The target is the anti-sigma regulatory factor (Ser/Thr protein kinase) from Allonocardiopsis opalescens.

Target sequence: MSNLALRNSDRLRHEADAAATFRGTIAAVPDARRWTRRMLAHAGVPADVADTALLLVSELAANAVRHTRSGEPGGRFRLRVRCAAGAVRVECDDQGGRDGARPRYTMSAPDAVGGRGLALVARLSAAYGHRTAPSGGTAHVELRWPAPSRT

Starting binder sequence: MVRFLKKLSKKEREEFVEEILESIDEEVIELLDKMMSKKNVDEKLFKQFRKLLSAYDDFVAELKASPGGSGKKLKRKQRAYRKAKKELEKRLR

Predicted structure:
Amino acid sequence: MSNLALRNSDRLRHEADAAATFRGTIAAVPDARRWTRRMLAHAGVPADVADTALLLVSELAANAVRHTRSGEPGGRFRLRVRCAAGAVRVECDDQGGRDGARPRYTMSAPDAVGGRGLALVARLSAAYGHRTAPSGGTAHVELRWPAPSRT
Amino acid sequence: MVRFLKKLSKKEREEFVEEILESIDEEVIELLDKMMSKKNVDEKLFKQFRKLLSAYDDFVAELKASPGGSGKKLKRKQRAYRKAKKELEKRLR
Repeated sequence: MSNLALRNSDRLRHEADAAATFRGTIAAVPDARRWTRRMLAHAGVPADVADTALLLVSELAANAVRHTRSGEPGGRFRLRVRCAAGAVRVECDDQGGRDGARPRYTMSAPDAVGGRGLALVARLSAAYGHRTAPSGGTAHVELRWPAPSRT
Repeated sequence: MVRFLKKLSKKEREEFVEEILESIDEEVIELLDKMMSKKNVDEKLFKQFRKLLSAYDDFVAELKASPGGSGKKLKRKQRAYRKAKKELEKRLR
């Protein structure tokens, strides 16, 4: 009986899935990084991967604040972190742009000549994406890392 | 700025500190944008930016914990942030 309960707890810890909402201000970006650091550390994400994720989270959150209604008075953004073996995905939900506004920046924009964030992402086996819906958008990053050799 | 904060109510100090942090935070985010737009980002530049973010987070945490804005610990954190920022700016020139 007790062994089965412990195994269920261990499975839940290995399938980490967490979310938090933050005020839509640049001053909240450090708080978002601290929260993300804790979630990644709890899930056992390697330190260099976690450091990369924190840089990307800073960009995701800043973009939400600067380029969407999340940055208006009372606005908010939400981070969602999902970890699995050898992979982590962070999503940033925003409140979307104004009607008639030009399309918002995406982190994976293929047109950018200075797309050095994309070059960094490719080097670190990462991917960006952004989805837009009438009620808001979601930007995401995924990071992967190889498992250590068993031999 | 420290003496100015002591003349405000607790609520007013917190609001003023948040406005100041937003200005400083914008500088950090602009540096991140500049790094992300470079054609080549080597591991040394990447490590320098992580050092800046750590120093910035420490300074922000200390500023929020001590809204009166006094003390040697806050000044140390501020100097560490400024030093890391200058070092990164030299690399991004």

Every structure and outcome here is a model's prediction, and none is an experimental measurement.

## Candidate 1: M36Q, F46Y

M36Q in the binder's second helix and F46Y in its third make two hydrophobic side chains more polar. The starting design, our running best, has no reliable placement on the target, so neither old residue has known partners.

With these mutations, predicted binding is diminished. The candidate has no reliable placement either, leaving no contacts to explain the drop.

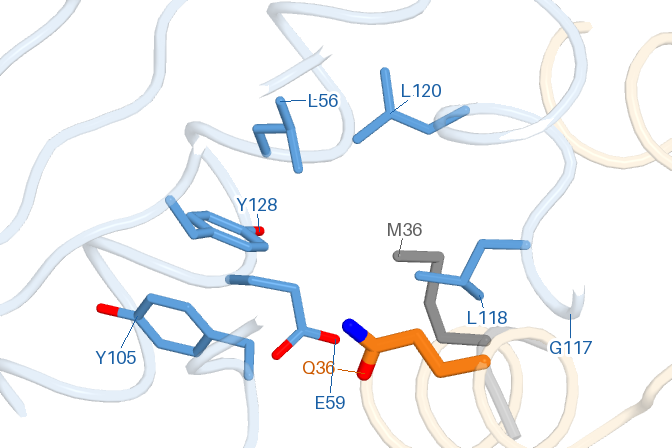
Binder mutation M36Q near target L56, E59, G117 and L120, with the old side chain gray, the new one orange and target residues blue. The close-ups each come from a single predicted structure, whose polar contacts are dashed; some don't hold up in repeat predictions, and the text doesn't count them.

## Candidate 2: E30A, F46W, K64H

E30A removes an acid from the binder's second helix, while F46W enlarges a ring and K64H replaces a lysine in the third. The old residues' partners are unknown.

The likely effect is that binding gets weaker. The model still cannot place the binder, and no single mutation can be blamed.

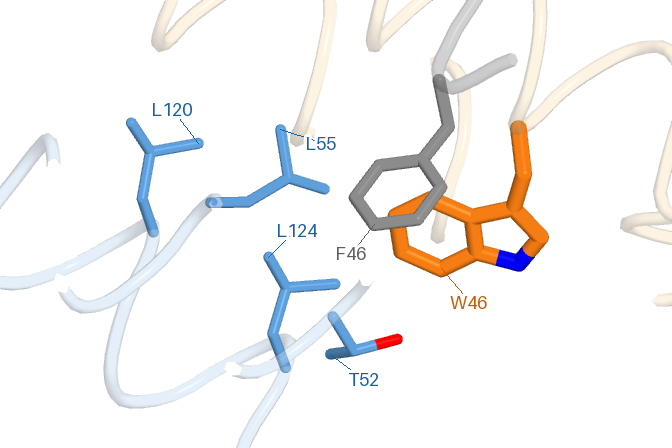
F46W with target T52, L55, L120 and L124.

## Candidate 3: E22H, R50K, D57E

E22H removes another acid from the second helix. R50K and D57E, in the third, keep their charges but alter shape and reach. Again, there are no trustworthy starting contacts.

If you make these mutations, predicted binding goes down. The placement remains uncertain and offers no explanation.

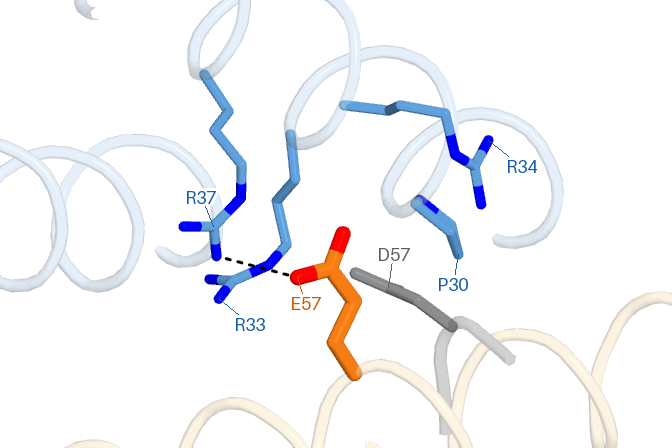
D57E with target P30, R33, R34 and R37.

## Candidate 4: D25N, K39E

D25N neutralizes an aspartate in the second helix, and K39E reverses a charge in the following loop. Neither old residue has an established partner.

Predicted binding under this pair is roughly preserved, still without a convincing pose. The starting design remains the running best.

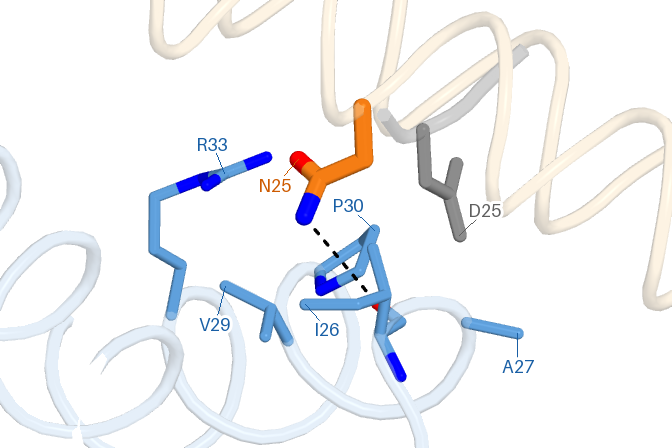
D25N with target I26, A27, V29, P30 and R33.

## Candidate 5: E30D, S54K, Y56I

E30D shortens an acid in the second helix. In the third, S54K adds a positive charge and Y56I trades a ring for a branched hydrophobic side chain. The old residues' contacts are undefined.

Grafting these onto the running best improves its predicted grip on the target, and all three are carried forward. A credible pose now emerges, with binder D30 forming a salt bridge to target R66. Binder K54 has no lasting contact, and I56 only grazes target R33. The salt bridge is a plausible contributor, but the other mutations could help indirectly by shaping the binder.

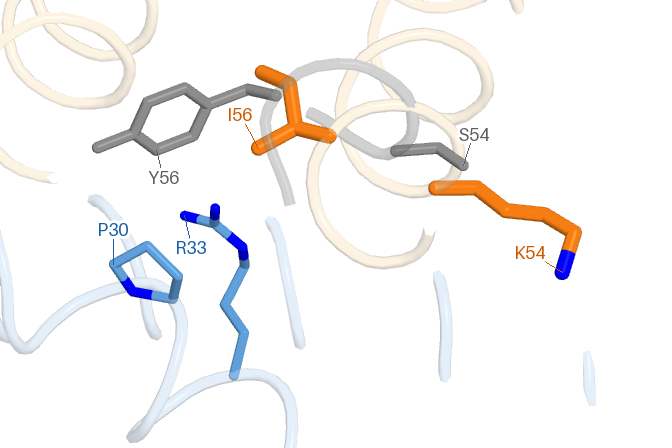
Y56I and S54K with target P30 and R33.

## Candidate 6: E18K, E26L, D30Y

E18K, E26L and D30Y each replace an acid in the second helix. Binder E18 pairs with target R23 and rests against A27, binder E26 leans on target I26, and binder D30 pairs with target R66.

These mutations severely compromise predicted affinity. The pose becomes unreliable, probably because lysine would repel target R23 and tyrosine cannot balance the charge of R66. Their individual effects cannot be separated.

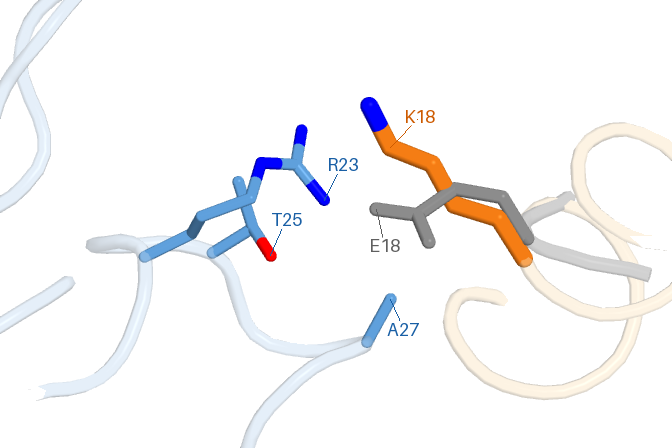
E18K overlaid on the running best's pose, with target R23, T25 and A27.

## Candidate 7: E26I, D57L

E26I and D57L turn acids into hydrophobic residues. Binder E26 lies against target I26, while binder D57, on the third helix, forms a salt bridge with target R33.

In this mutant, predicted binding is greatly diminished, and no dependable pose remains. Leucine would leave target R33 without that acidic partner. Position 26 may matter too, since both candidates that make it hydrophobic fare badly, though each carries other mutations.

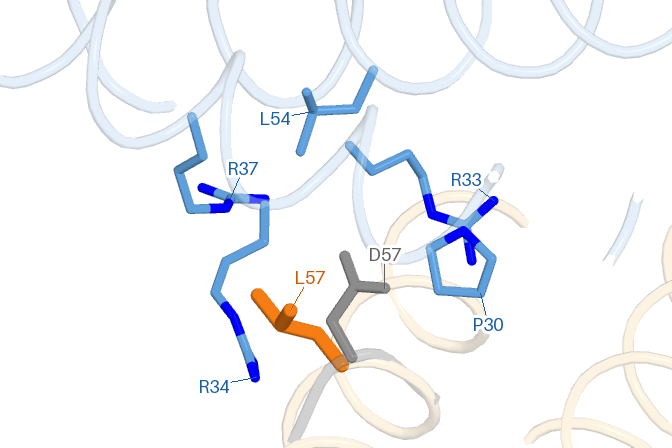
D57L overlaid on the running best's pose, with target P30, R33, R34, R37 and L54.

## Candidate 8: I29L

I29L moves a side-chain branch without changing size or charge. Binder I29, in the second helix, nestles against target A62 and R66.

The likely effect is that binding gets weaker. The model loses confidence in the pose, and this mutation alone is responsible. The site presumably selects for shape as well as hydrophobicity, favoring isoleucine's branch close to the backbone.

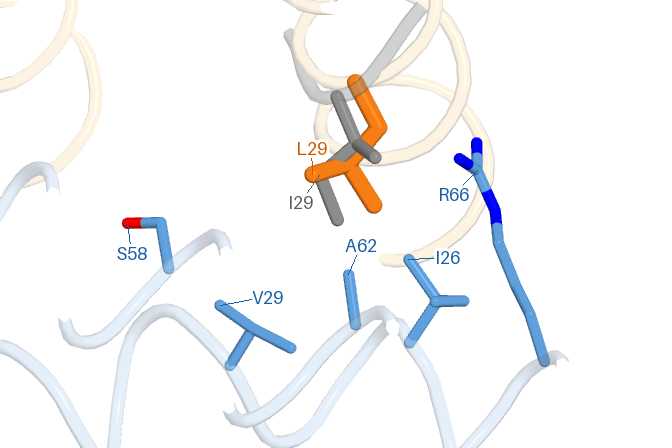
I29L with target I26, V29, S58, A62 and R66.

## Candidate 9: E22I, D33I

E22I and D33I replace two second-helix acids. Binder E22 touches target I26 and A27 and hydrogen-bonds to their backbone. Binder D33 pairs with target R66 but also sits near the like-charged E59.

If you make these mutations, predicted binding falls sharply. The binder no longer settles into a clear pose. Isoleucine's side chain can form neither hydrogen bonds nor salt bridges, and those losses probably outweigh any relief from repulsion by target E59.

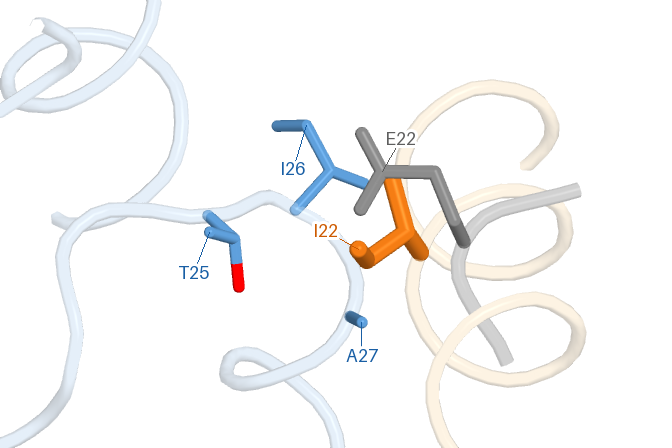
E22I overlaid on the running best's pose, with target T25, I26 and A27.

## Candidate 10: K64R

K64R exchanges one positive side chain for another in the third helix. Binder K64 forms a salt bridge with target D31 and lies near the positive R34.

Predicted binding under K64R is improved, making this the running best. Binder R64 keeps the bridge to target D31 without the close approach to R34, although binder E18 loses its packing against target A27. Arginine's reach and broad charged tip probably let it engage the acid with less repulsion.

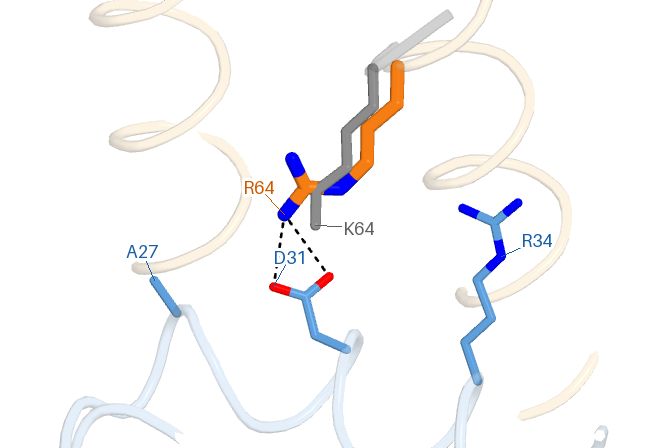
K64R with target A27, D31 and R34.

## Candidate 11: K39Q, R50Y, R64H

K39Q, R50Y and R64H replace three positive residues. The binder's loop residue K39 rests on target R116. Binder R50 lies across target D51 and T52, hydrogen-bonding to T52 and the backbone of D48, while binder R64 pairs with target D31.

Grafting these onto the running best greatly loosens its predicted grip. The placement becomes doubtful. Tyrosine is unlikely to reproduce arginine's hydrogen bonds, and histidine, shorter and mostly neutral, is a poor partner for target D31. Either could contribute, as could K39Q.

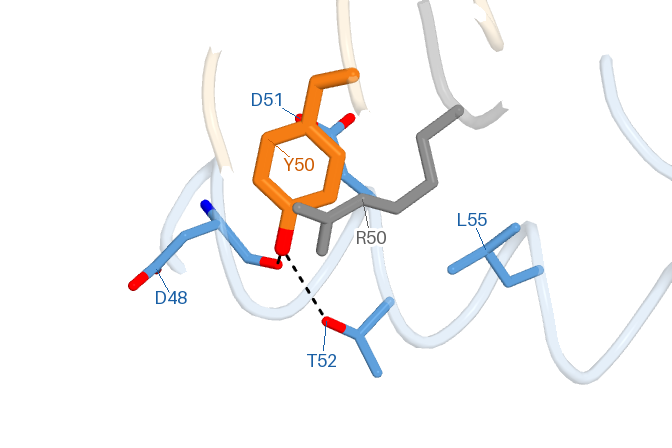
R50Y with target D48, D51, T52 and L55.

## Candidate 12: D25E, V41P

D25E lengthens an acid, and V41P puts proline in the loop between the second and third helices. Binder D25 touches target P30 and pairs with R33, while binder V41 sits against target L120.

This pair severely compromises predicted affinity, leaving no reliable pose. Glutamate may be too long for its site, or proline, which restricts the backbone and lacks an amide hydrogen, may distort the loop.

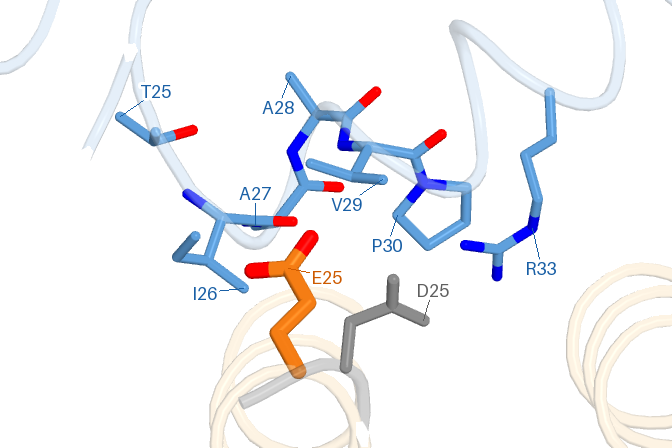
D25E overlaid on the running best's pose, with target I26, A27, P30 and R33.

## Candidate 13: D25S, F46I

D25S and F46I both shrink a side chain. Binder D25 contacts target P30 and R33 as before, and binder F46, in the third helix, spans target T52, L55, L120 and L124.

In this mutant, predicted binding is enhanced, and both mutations are carried forward. Binder S25 gives up the salt bridge but touches target I26 and hydrogen-bonds to its backbone. Binder I46 retains target L120 and L124. Elsewhere, binder M35 reaches target L120, while binder D57 loses its packing on target R33. Smaller side chains may let the helices seat better, consistent with the poorer candidates containing D25E, F46Y or F46W, though none isolates either position.

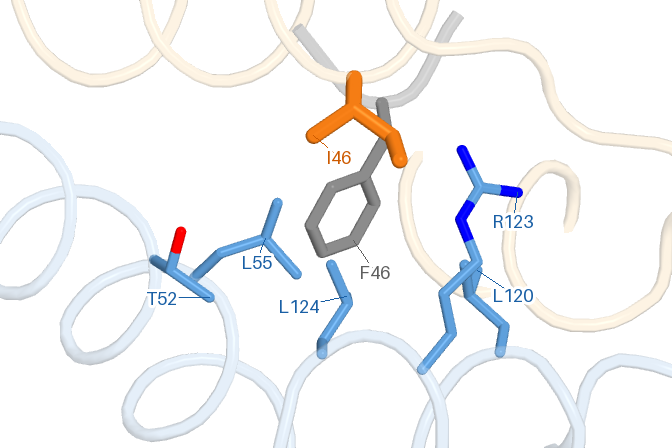
F46I with target T52, L55, L120, R123 and L124.

## Candidate 14: L21I, L32N

L21I changes a branch point and L32N introduces a polar amide, both in the second helix. Binder L21 touches target A27, and binder L32 lies against target L55, S58 and E59.

The likely effect is that binding gets neither stronger nor weaker, so the running best stands. Binder I21 keeps target A27, while binder N32 trades its packing for a hydrogen bond to target E59. Binder E22, D57 and R64 gain contacts, whereas M35 and I46 lose some. The gains and losses may simply cancel.

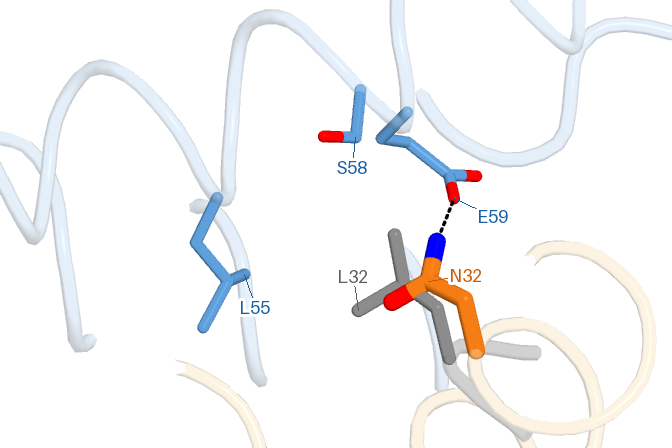
L32N with target L55, S58 and E59.

## Candidate 15: L21H, E43L, I56L

L21H introduces a polar ring where the binder meets target A27. E43L and I56L alter third-helix residues that only brush target R123 and R33, respectively.

If you make these mutations, predicted binding goes down. All three positions keep similar contacts, but binder M35 loses target L120 and binder F49 loses target L55. A subtle shift in hydrophobic packing may be responsible, though the contacts do not reveal which mutation causes it.

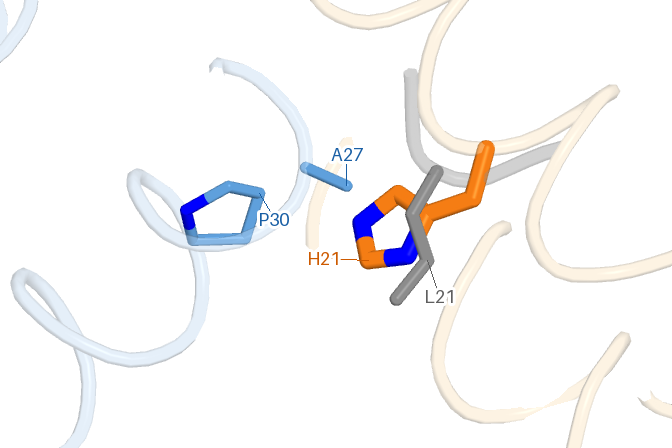
L21H with target A27 and P30.

## Candidate 16: L21I, A61E

L21I returns, now with A61E in the third helix. Binder L21 rests on target A27, while binder A61 has no persistent partner.

Predicted binding under this pair is improved, and both mutations are kept. Binder I21 still touches target A27, and binder E61 lies against target R34 and forms a salt bridge with it. Binder E22 gains a hydrogen bond to the backbone of target I26, while binder F49 loses target L55. The new charge pair is the most apparent explanation, but A61E is never tried alone.

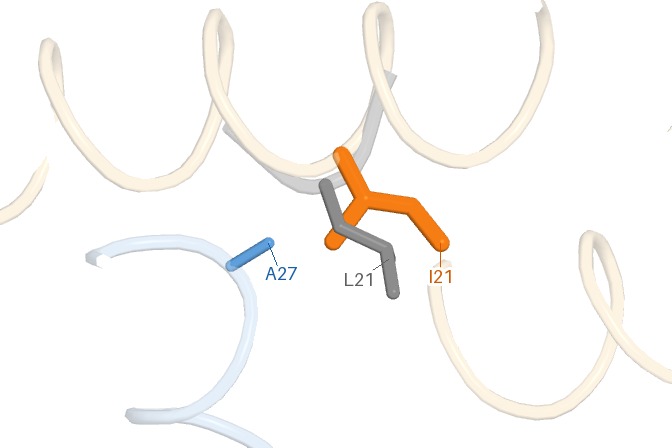
L21I with target A27.

## What the target wants

Candidate 16 is the best design overall, with a confidently modelled interface and far better predicted binding than the start. It carries L21I, D25S, E30D, F46I, S54K, Y56I, A61E and K64R.

Final binder sequence: MVRFLKKLSKKEREEFVEEIIESISEEVIDLLDKMMSKKNVDEKLIKQFRKLLKAIDDFVEELRASPGGSGKKLKRKQRAYRKAKKELEKRLR

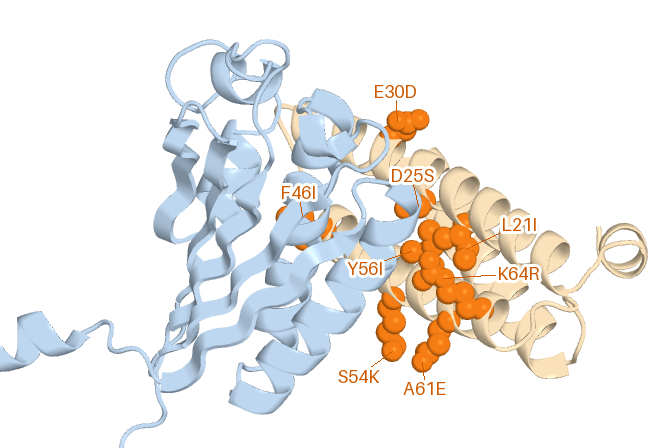
The final complex, with the target pale blue, the binder pale orange and side chains that differ from the start shown as orange spheres.

The predictions favor acids facing the target's arginines: binder E26, D30 and D33 at target R66, binder D57 at R33, binder E61 at R34 and binder E43 at R123. Binder arginines suit the acidic patches, with R64 at target D31 and R50 beside target D51 and T52. Binder E22 and the small S25 supply hydrogen bonds to the target backbone around I26 and A27.

They also favor well-fitted hydrophobic side chains: binder I21 on target A27, I29 against target A62 and R66, and M35, M36, V41 and I46 around target L120. Binder L32 and L53 cover target L55, although asparagine at 32 appears tolerable alongside L21I.

Only the preferences for isoleucine over leucine at binder position 29 and arginine over lysine at 64 rest on single mutations. With less certainty, the predictions argue against hydrophobic replacements for the interface acids, removing the arginines at 50 and 64, larger rings at 46, and combining a longer acid at 25 with proline at 41.